# Tuning a minibinder against a bacterial ABC transporter ATP-binding protein

The target, a bacterial ABC transporter ATP-binding protein: MTLLETTALSVTFGGLHAVEQVDISIQVGGFVGLIGPNGAGKTTFIDAITGFVPISEGSIVFDGQRIDDLAPDVRARRGLTRTFQQLELFEDLTVRDNLLAAAENPKWTDMILDAFHPGRASTSTADVDWALGVVDMADTCDRYPSELSHGQRKLIAVARALAARPKLVLLDEPAAGLDTTESQALGEQLMRLVDHDTTVFLVDHDMGLVLSVCDYIYVLDSGGVIAEGTPAEVRNDPNVISAYLGTHADESSADDASESGR

The starting design, a 76-residue minibinder: MSLKEELEEVKELKKELKKIVDELNEIFAEPDVPITREEAERLMEVLRELNMFIAALQLMIEELEEEIEEEEEEEE

The site includes the target's Phe13 to Ala18, Asp47, Phe52 and Arg77, which the binder faces mainly with its second helix. All structures and outcomes here come from a predictive model, with no experimental check. Each variant is compared with the baseline, the best design so far.

## 1. Phe28Leu and Leu47Ile

Q: Binder Phe28 and Leu47 both rest on target Phe13, and Phe28 forms a backbone hydrogen bond with target Gly14. What do leucine and isoleucine do here?

A: Predicted affinity is lower, and the model cannot place the binder reliably. Losing a ring or adding a branch may spoil the fit around target Phe13.

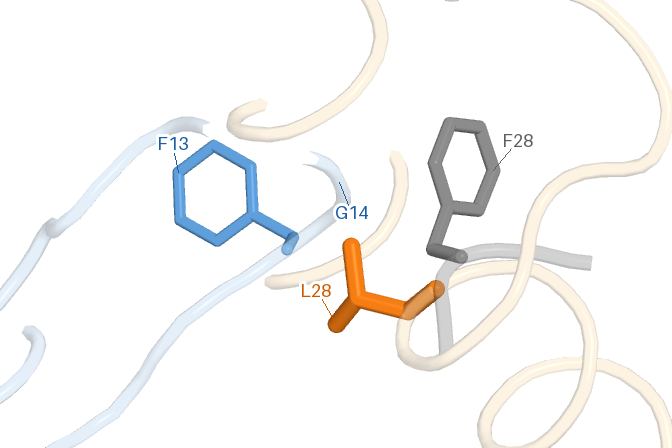
Phe28Leu beside target Phe13 and Gly14, with the old side chain gray, the new one orange and target residues blue. Dashes in these pictures mark polar contacts in a single prediction; the description keeps to bonds found in a majority of the models.

## 2. Arg37Tyr and Glu63Gly

Q: Binder Arg37 hydrogen-bonds to the backbone of target Gly39, while binder Glu63 grazes target Arg120. How does replacing both charges fare?

A: Computed binding is about level. Tyr37 keeps the bond and packs on target Leu16 and Gly39, perhaps offsetting binder Phe28's lost contact with target Phe13.

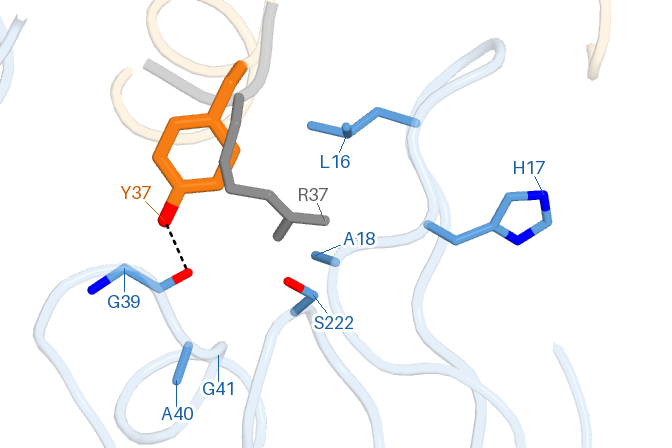
Arg37Tyr near target Leu16 and Gly39.

## 3. Met52Phe and Glu62Phe

Q: Binder Met52 lies against target Phe52 and Phe84, and binder Glu62 forms a salt bridge with target Arg77. What follows from two new rings?

A: They are predicted to impair binding, leaving the pose uncertain. Phenylalanine cannot form the salt bridge and may fit less readily than flexible methionine.

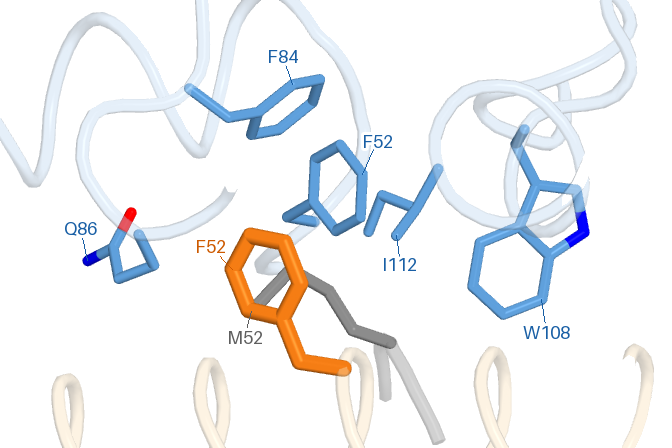
Met52Phe among target Phe52, Phe84 and Trp108.

## 4. Leu43Met and Glu63Val

Q: Binder Leu43 has no steady partner, and binder Glu63 only brushes target Arg120. Do these substitutions matter?

A: The score hardly moves. Neither new side chain settles against the target, which likely explains it.

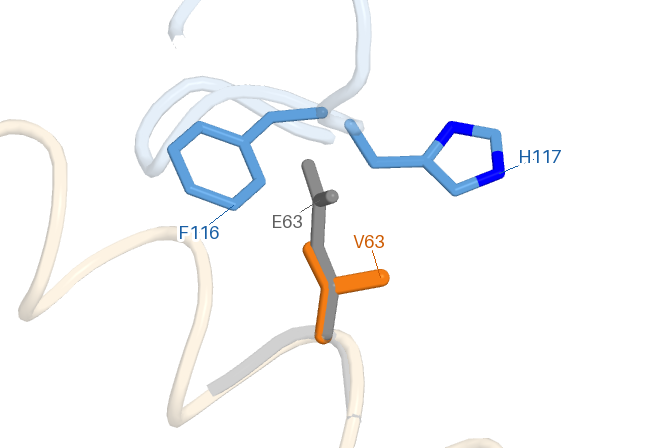
Glu63Val near target Phe116 and His117, with the old binder overlaid on the new pose.

## 5. Ala40Trp and Ala56Met

Q: Binder Ala40 and Ala56 just reach target Leu16 and Met111, respectively. What happens when both grow?

A: Computed binding goes down, with no dependable pose. Either larger side chain may crowd the interface.

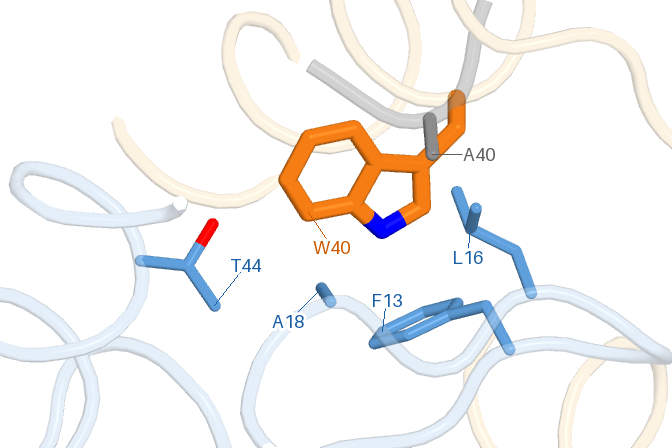
Ala40Trp beside target Phe13, Leu16 and Ala18.

## 6. Arg37Tyr and Leu43Ile

Q: Binder Arg37 bonds to target Gly39, and binder Leu43 holds no lasting contact. How does tyrosine fare with this new companion?

A: Predicted affinity is much the same. Tyr37 again keeps the bond, and Ile43 reaches target Phe13 without evident benefit.

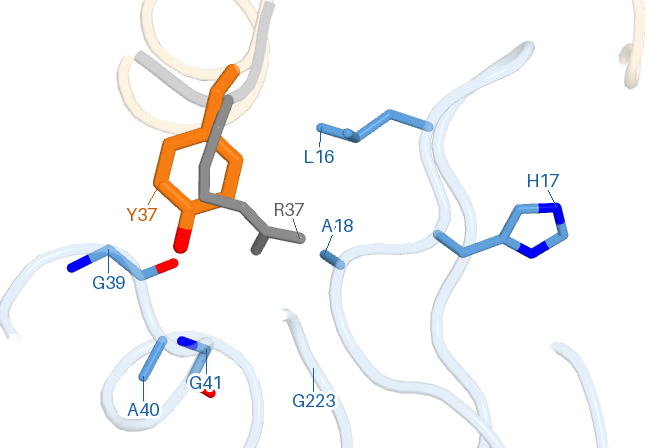
Arg37Tyr near target Leu16, Ala18 and Gly39.

## 7. Ala40Met and Leu47Met

Q: Binder Ala40 skims target Leu16, and binder Leu47 packs on target Phe13. What do two methionines change?

A: The variant ties by the score. Met40 spreads over target Phe13, Leu16, His17 and Ala18, while Met47 shifts to target Pro54. Flexibility may let Met40 fit, but extra contact brings no net reward.

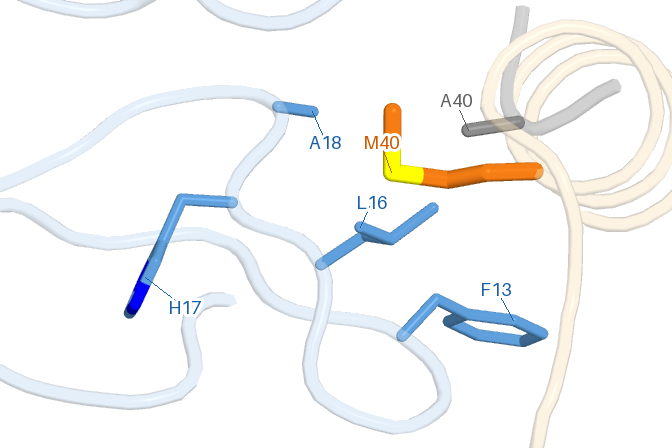
Ala40Met against target Phe13, Leu16, His17 and Ala18.

## 8. Glu30Asn and Asn51Gln

Q: Binder loop residue Glu30 brushes target Gly14 and Gly15, and binder Asn51 hydrogen-bonds to the backbone of target Phe52. What do these modest substitutions bring?

A: A large predicted gain, and both join the baseline. Gln51 trades the bond for packing on target Phe52 and Pro72. Asn30 remains peripheral, but binder Pro31 gains a backbone bond to target Gly15, and binder Ile35 meets target Phe13. Glutamine's reach or a better-seated loop could be responsible.

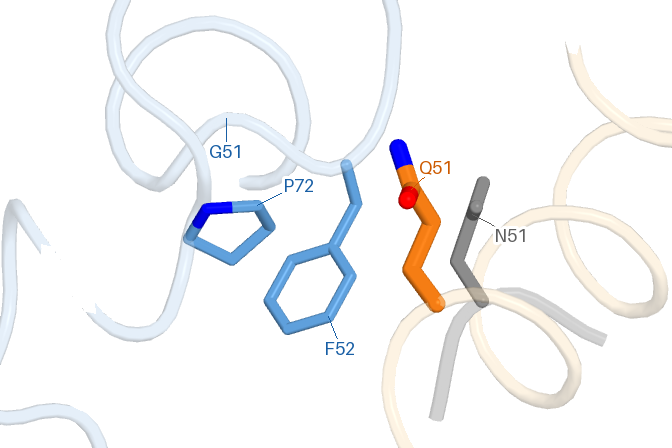
Asn51Gln beside target Gly51, Phe52 and Pro72.

## 9. Ala40Pro and Ala55Leu

Q: Binder Ala40 now sits on target Phe13, and binder Ala55 on target Asp73 and Phe116. How do proline and leucine compare?

A: Predicted affinity is far lower, and the placement is unreliable. Proline may distort the helix, and leucine may overfill a tight spot.

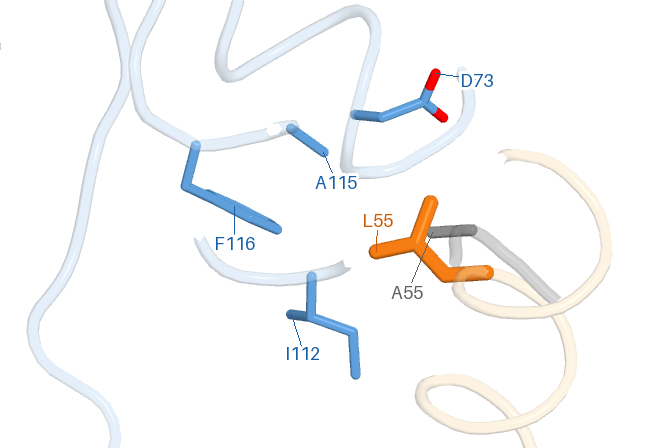
Ala55Leu near target Asp73, Ile112 and Phe116.

## 10. Ala56Met and Gln58Glu

Q: Binder Ala56 packs on target Met111 and Ile112, while binder Gln58 grazes target Asp73. What comes of added length and a negative charge?

A: A large predicted loss, with no trustworthy pose. Target Asp73 may repel Glu58, and Met56 has now appeared in two losing variants.

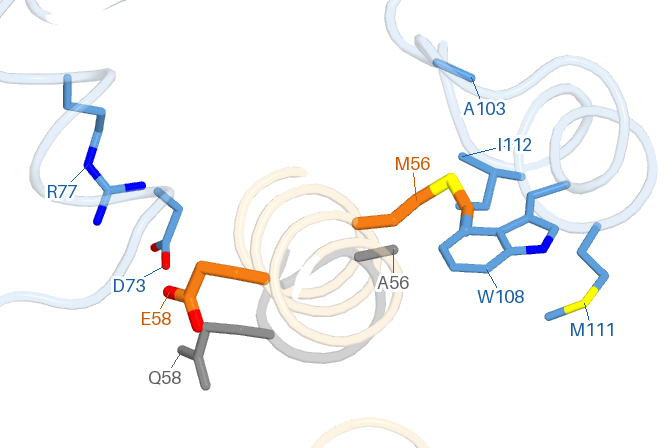
Ala56Met and Gln58Glu near target Asp73, Arg77, Met111 and Ile112.

## 11. Arg37Ile and Leu47Ile

Q: Binder Arg37 now lies on target Leu16, and binder Leu47 lightly touches target Phe52 and Val53. How do two isoleucines fare?

A: The variant is inferior by the score. Ile37 still meets target Leu16, but binder Pro31 and Val33 lose their backbone bonds to target Gly15, and binder Leu43 leaves target Phe13. The loop may have slipped.

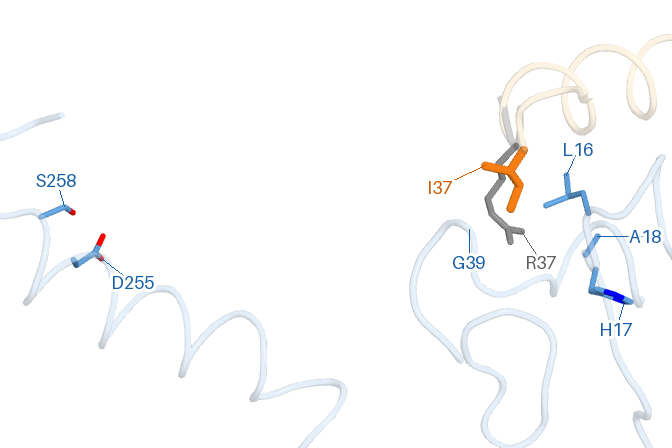
Arg37Ile near target Leu16 and Gly39.

## 12. Met44Ala and Ala56Val

Q: Binder Met44 packs on target Phe13, Thr43, Thr44, Asp47 and Val53, and binder Ala56 on target Met111 and Ile112. What if one shrinks and the other grows?

A: Computed binding goes up, and both substitutions are kept. Ala44 barely reaches the target and Val56 has no steady partner, so the contacts do not explain the result. Removing methionine might relieve crowding.

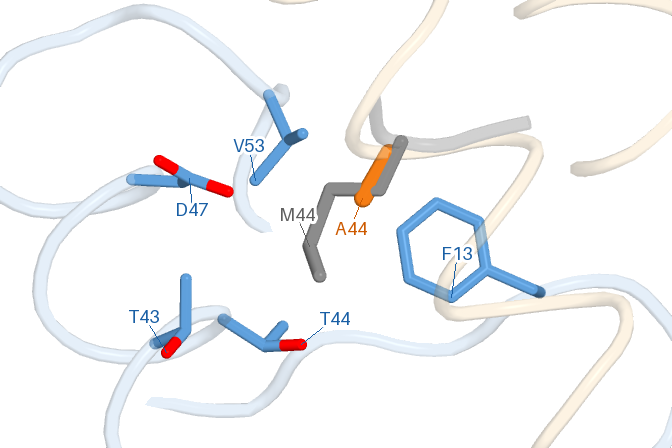
Met44Ala facing target Phe13, Thr43, Thr44, Asp47 and Val53.

## 13. Phe28Tyr and Ile35Phe

Q: Binder Phe28 bonds through its backbone to target Gly14, and binder Ile35 rests on target Phe13. What do a hydroxyl and another ring do?

A: The pair is predicted to impair binding. Tyr28 keeps the bond and packs on target Phe13 and Pro54, while Phe35 covers target Phe13 and Gly14. These added contacts leave the loss unexplained.

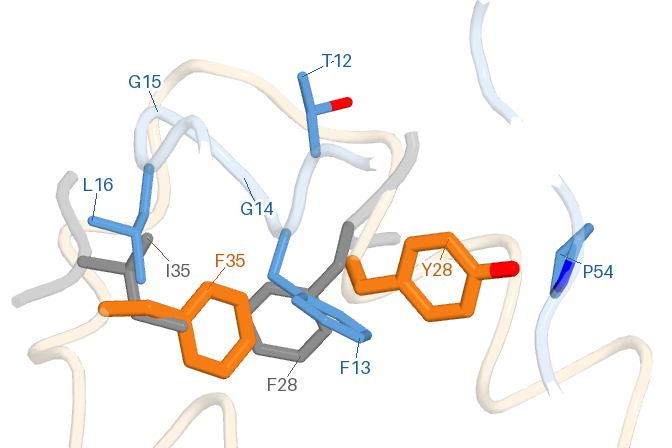
Phe28Tyr and Ile35Phe around target Phe13, Gly14 and Pro54.

## 14. Phe28Tyr and Val56Ala

Q: Binder Phe28 holds its bond to target Gly14, and binder Val56 lacks a steady partner. What if tyrosine accompanies a return to alanine?

A: Predicted affinity is essentially unchanged. Tyr28 keeps the bond, and Ala56 packs on target Trp108, Met111 and Ile112. This hints, without proof, that Phe35 caused the previous loss and Ala44 the earlier gain.

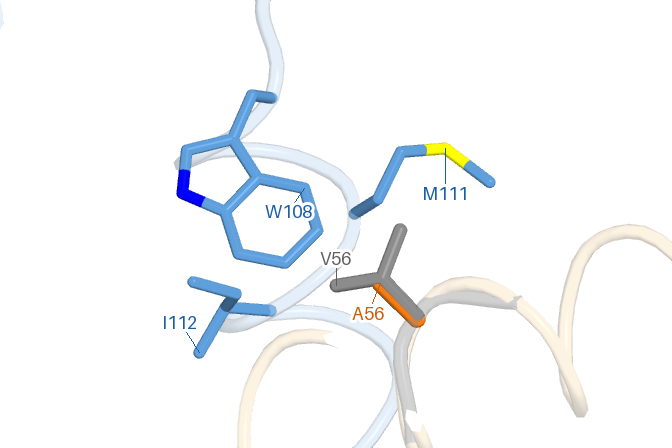
Val56Ala beside target Trp108, Met111 and Ile112, with the old binder overlaid on the new pose.

## 15. Arg37Met and Gln58Ser

Q: Binder Arg37 packs on target Leu16, and binder Gln58 skims target Asp73. How do methionine and serine compare?

A: Computed binding goes down sharply. Met37 touches target Leu16, Ala18 and Gly39, and Ser58 still grazes target Asp73. As with Ile37, the loop's bonds to target Gly15 vanish, suggesting that a purely nonpolar residue 37 may unsettle it.

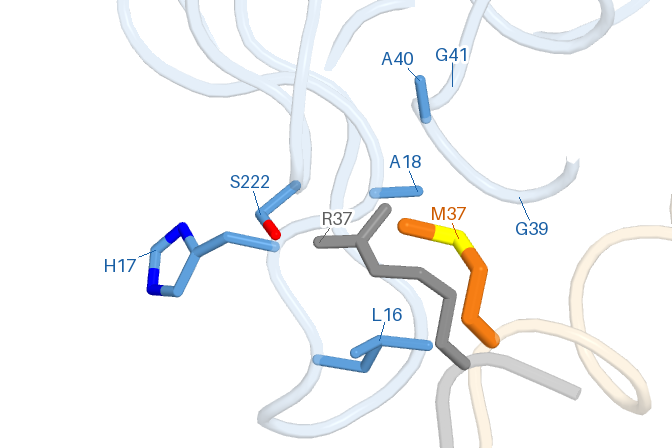
Arg37Met near target Leu16, Ala18 and Gly39.

## 16. Ala40Leu and Ala44Val

Q: Binder Ala40 sits on target Phe13, and binder Ala44 brushes target Phe13, Asp47 and Val53. What do branched side chains do here?

A: The variant is far inferior by the score, and its pose is uncertain. Methionine has been accommodated at both positions, so branching may matter more than size.

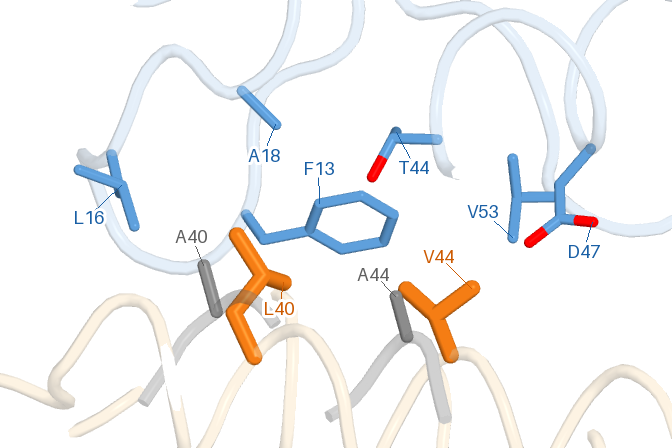
Ala40Leu and Ala44Val near target Phe13, Leu16, Asp47 and Val53.

## 17. Gln58Lys and Glu63Gln

Q: Binder Gln58 grazes target Asp73, and binder Glu63 has no lasting contact. What does a more positive helix do?

A: It is predicted to improve binding, and both substitutions are kept. Lys58 forms a salt bridge with target Asp73, Gln63 brushes target Met111, and binder Phe53 meets target Trp108. The charge pair is the likeliest reason, though it is not tested alone.

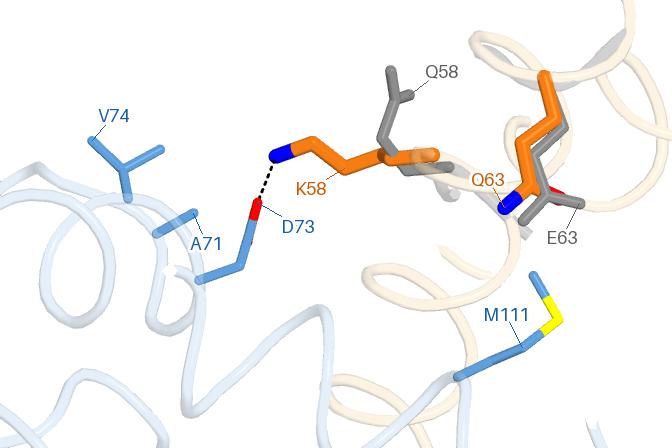
Gln58Lys and Glu63Gln near target Asp73 and Met111, with the old binder overlaid on the new pose.

## What this target wants

Variant 17 is the best design, far superior to the start by the score and with a confidently predicted interface. It carries Glu30Asn, Met44Ala, Asn51Gln, Ala56Val, Gln58Lys and Glu63Gln.

Its sequence: MSLKEELEEVKELKKELKKIVDELNEIFANPDVPITREEAERLAEVLRELQMFIAVLKLMIEQLEEEIEEEEEEEE

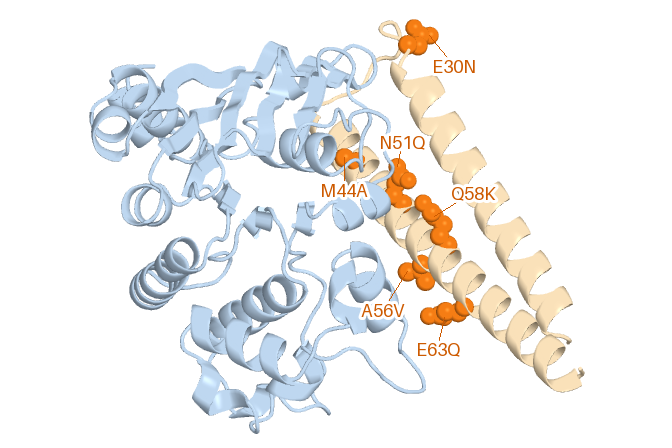
The final complex, with the target pale blue, the binder pale orange and side chains that differ from the start as orange spheres.

Substitutions come in pairs, so single-position lessons remain inferences. The predictions favor backbone bonds from binder Phe28, Pro31 and Val33 to target Gly14 and Gly15, with binder Ile35, Ala40 and Leu43 around target Phe13. Binder position 37 suits arginine or tyrosine, both able to hydrogen-bond to target Gly39.

Further along, they favor binder Gln51 and Met52 on target Phe52, and nonpolar side chains from binder positions 53, 56, 59 and 60 on the target helix spanning Trp108 to Phe116. Binder positions 44, 55 and 56 do best small. Complementary charges complete the interface: binder Arg48, Lys58 and Glu62 pair with target Asp47, Asp73 and Arg77, respectively.

The predictions argue against a negative charge facing target Asp73, a purely nonpolar binder residue 37, isoleucine at binder position 47, and rigid or branched bulk at binder positions 40, 44 and 55. More contact alone is no guide to better predicted binding.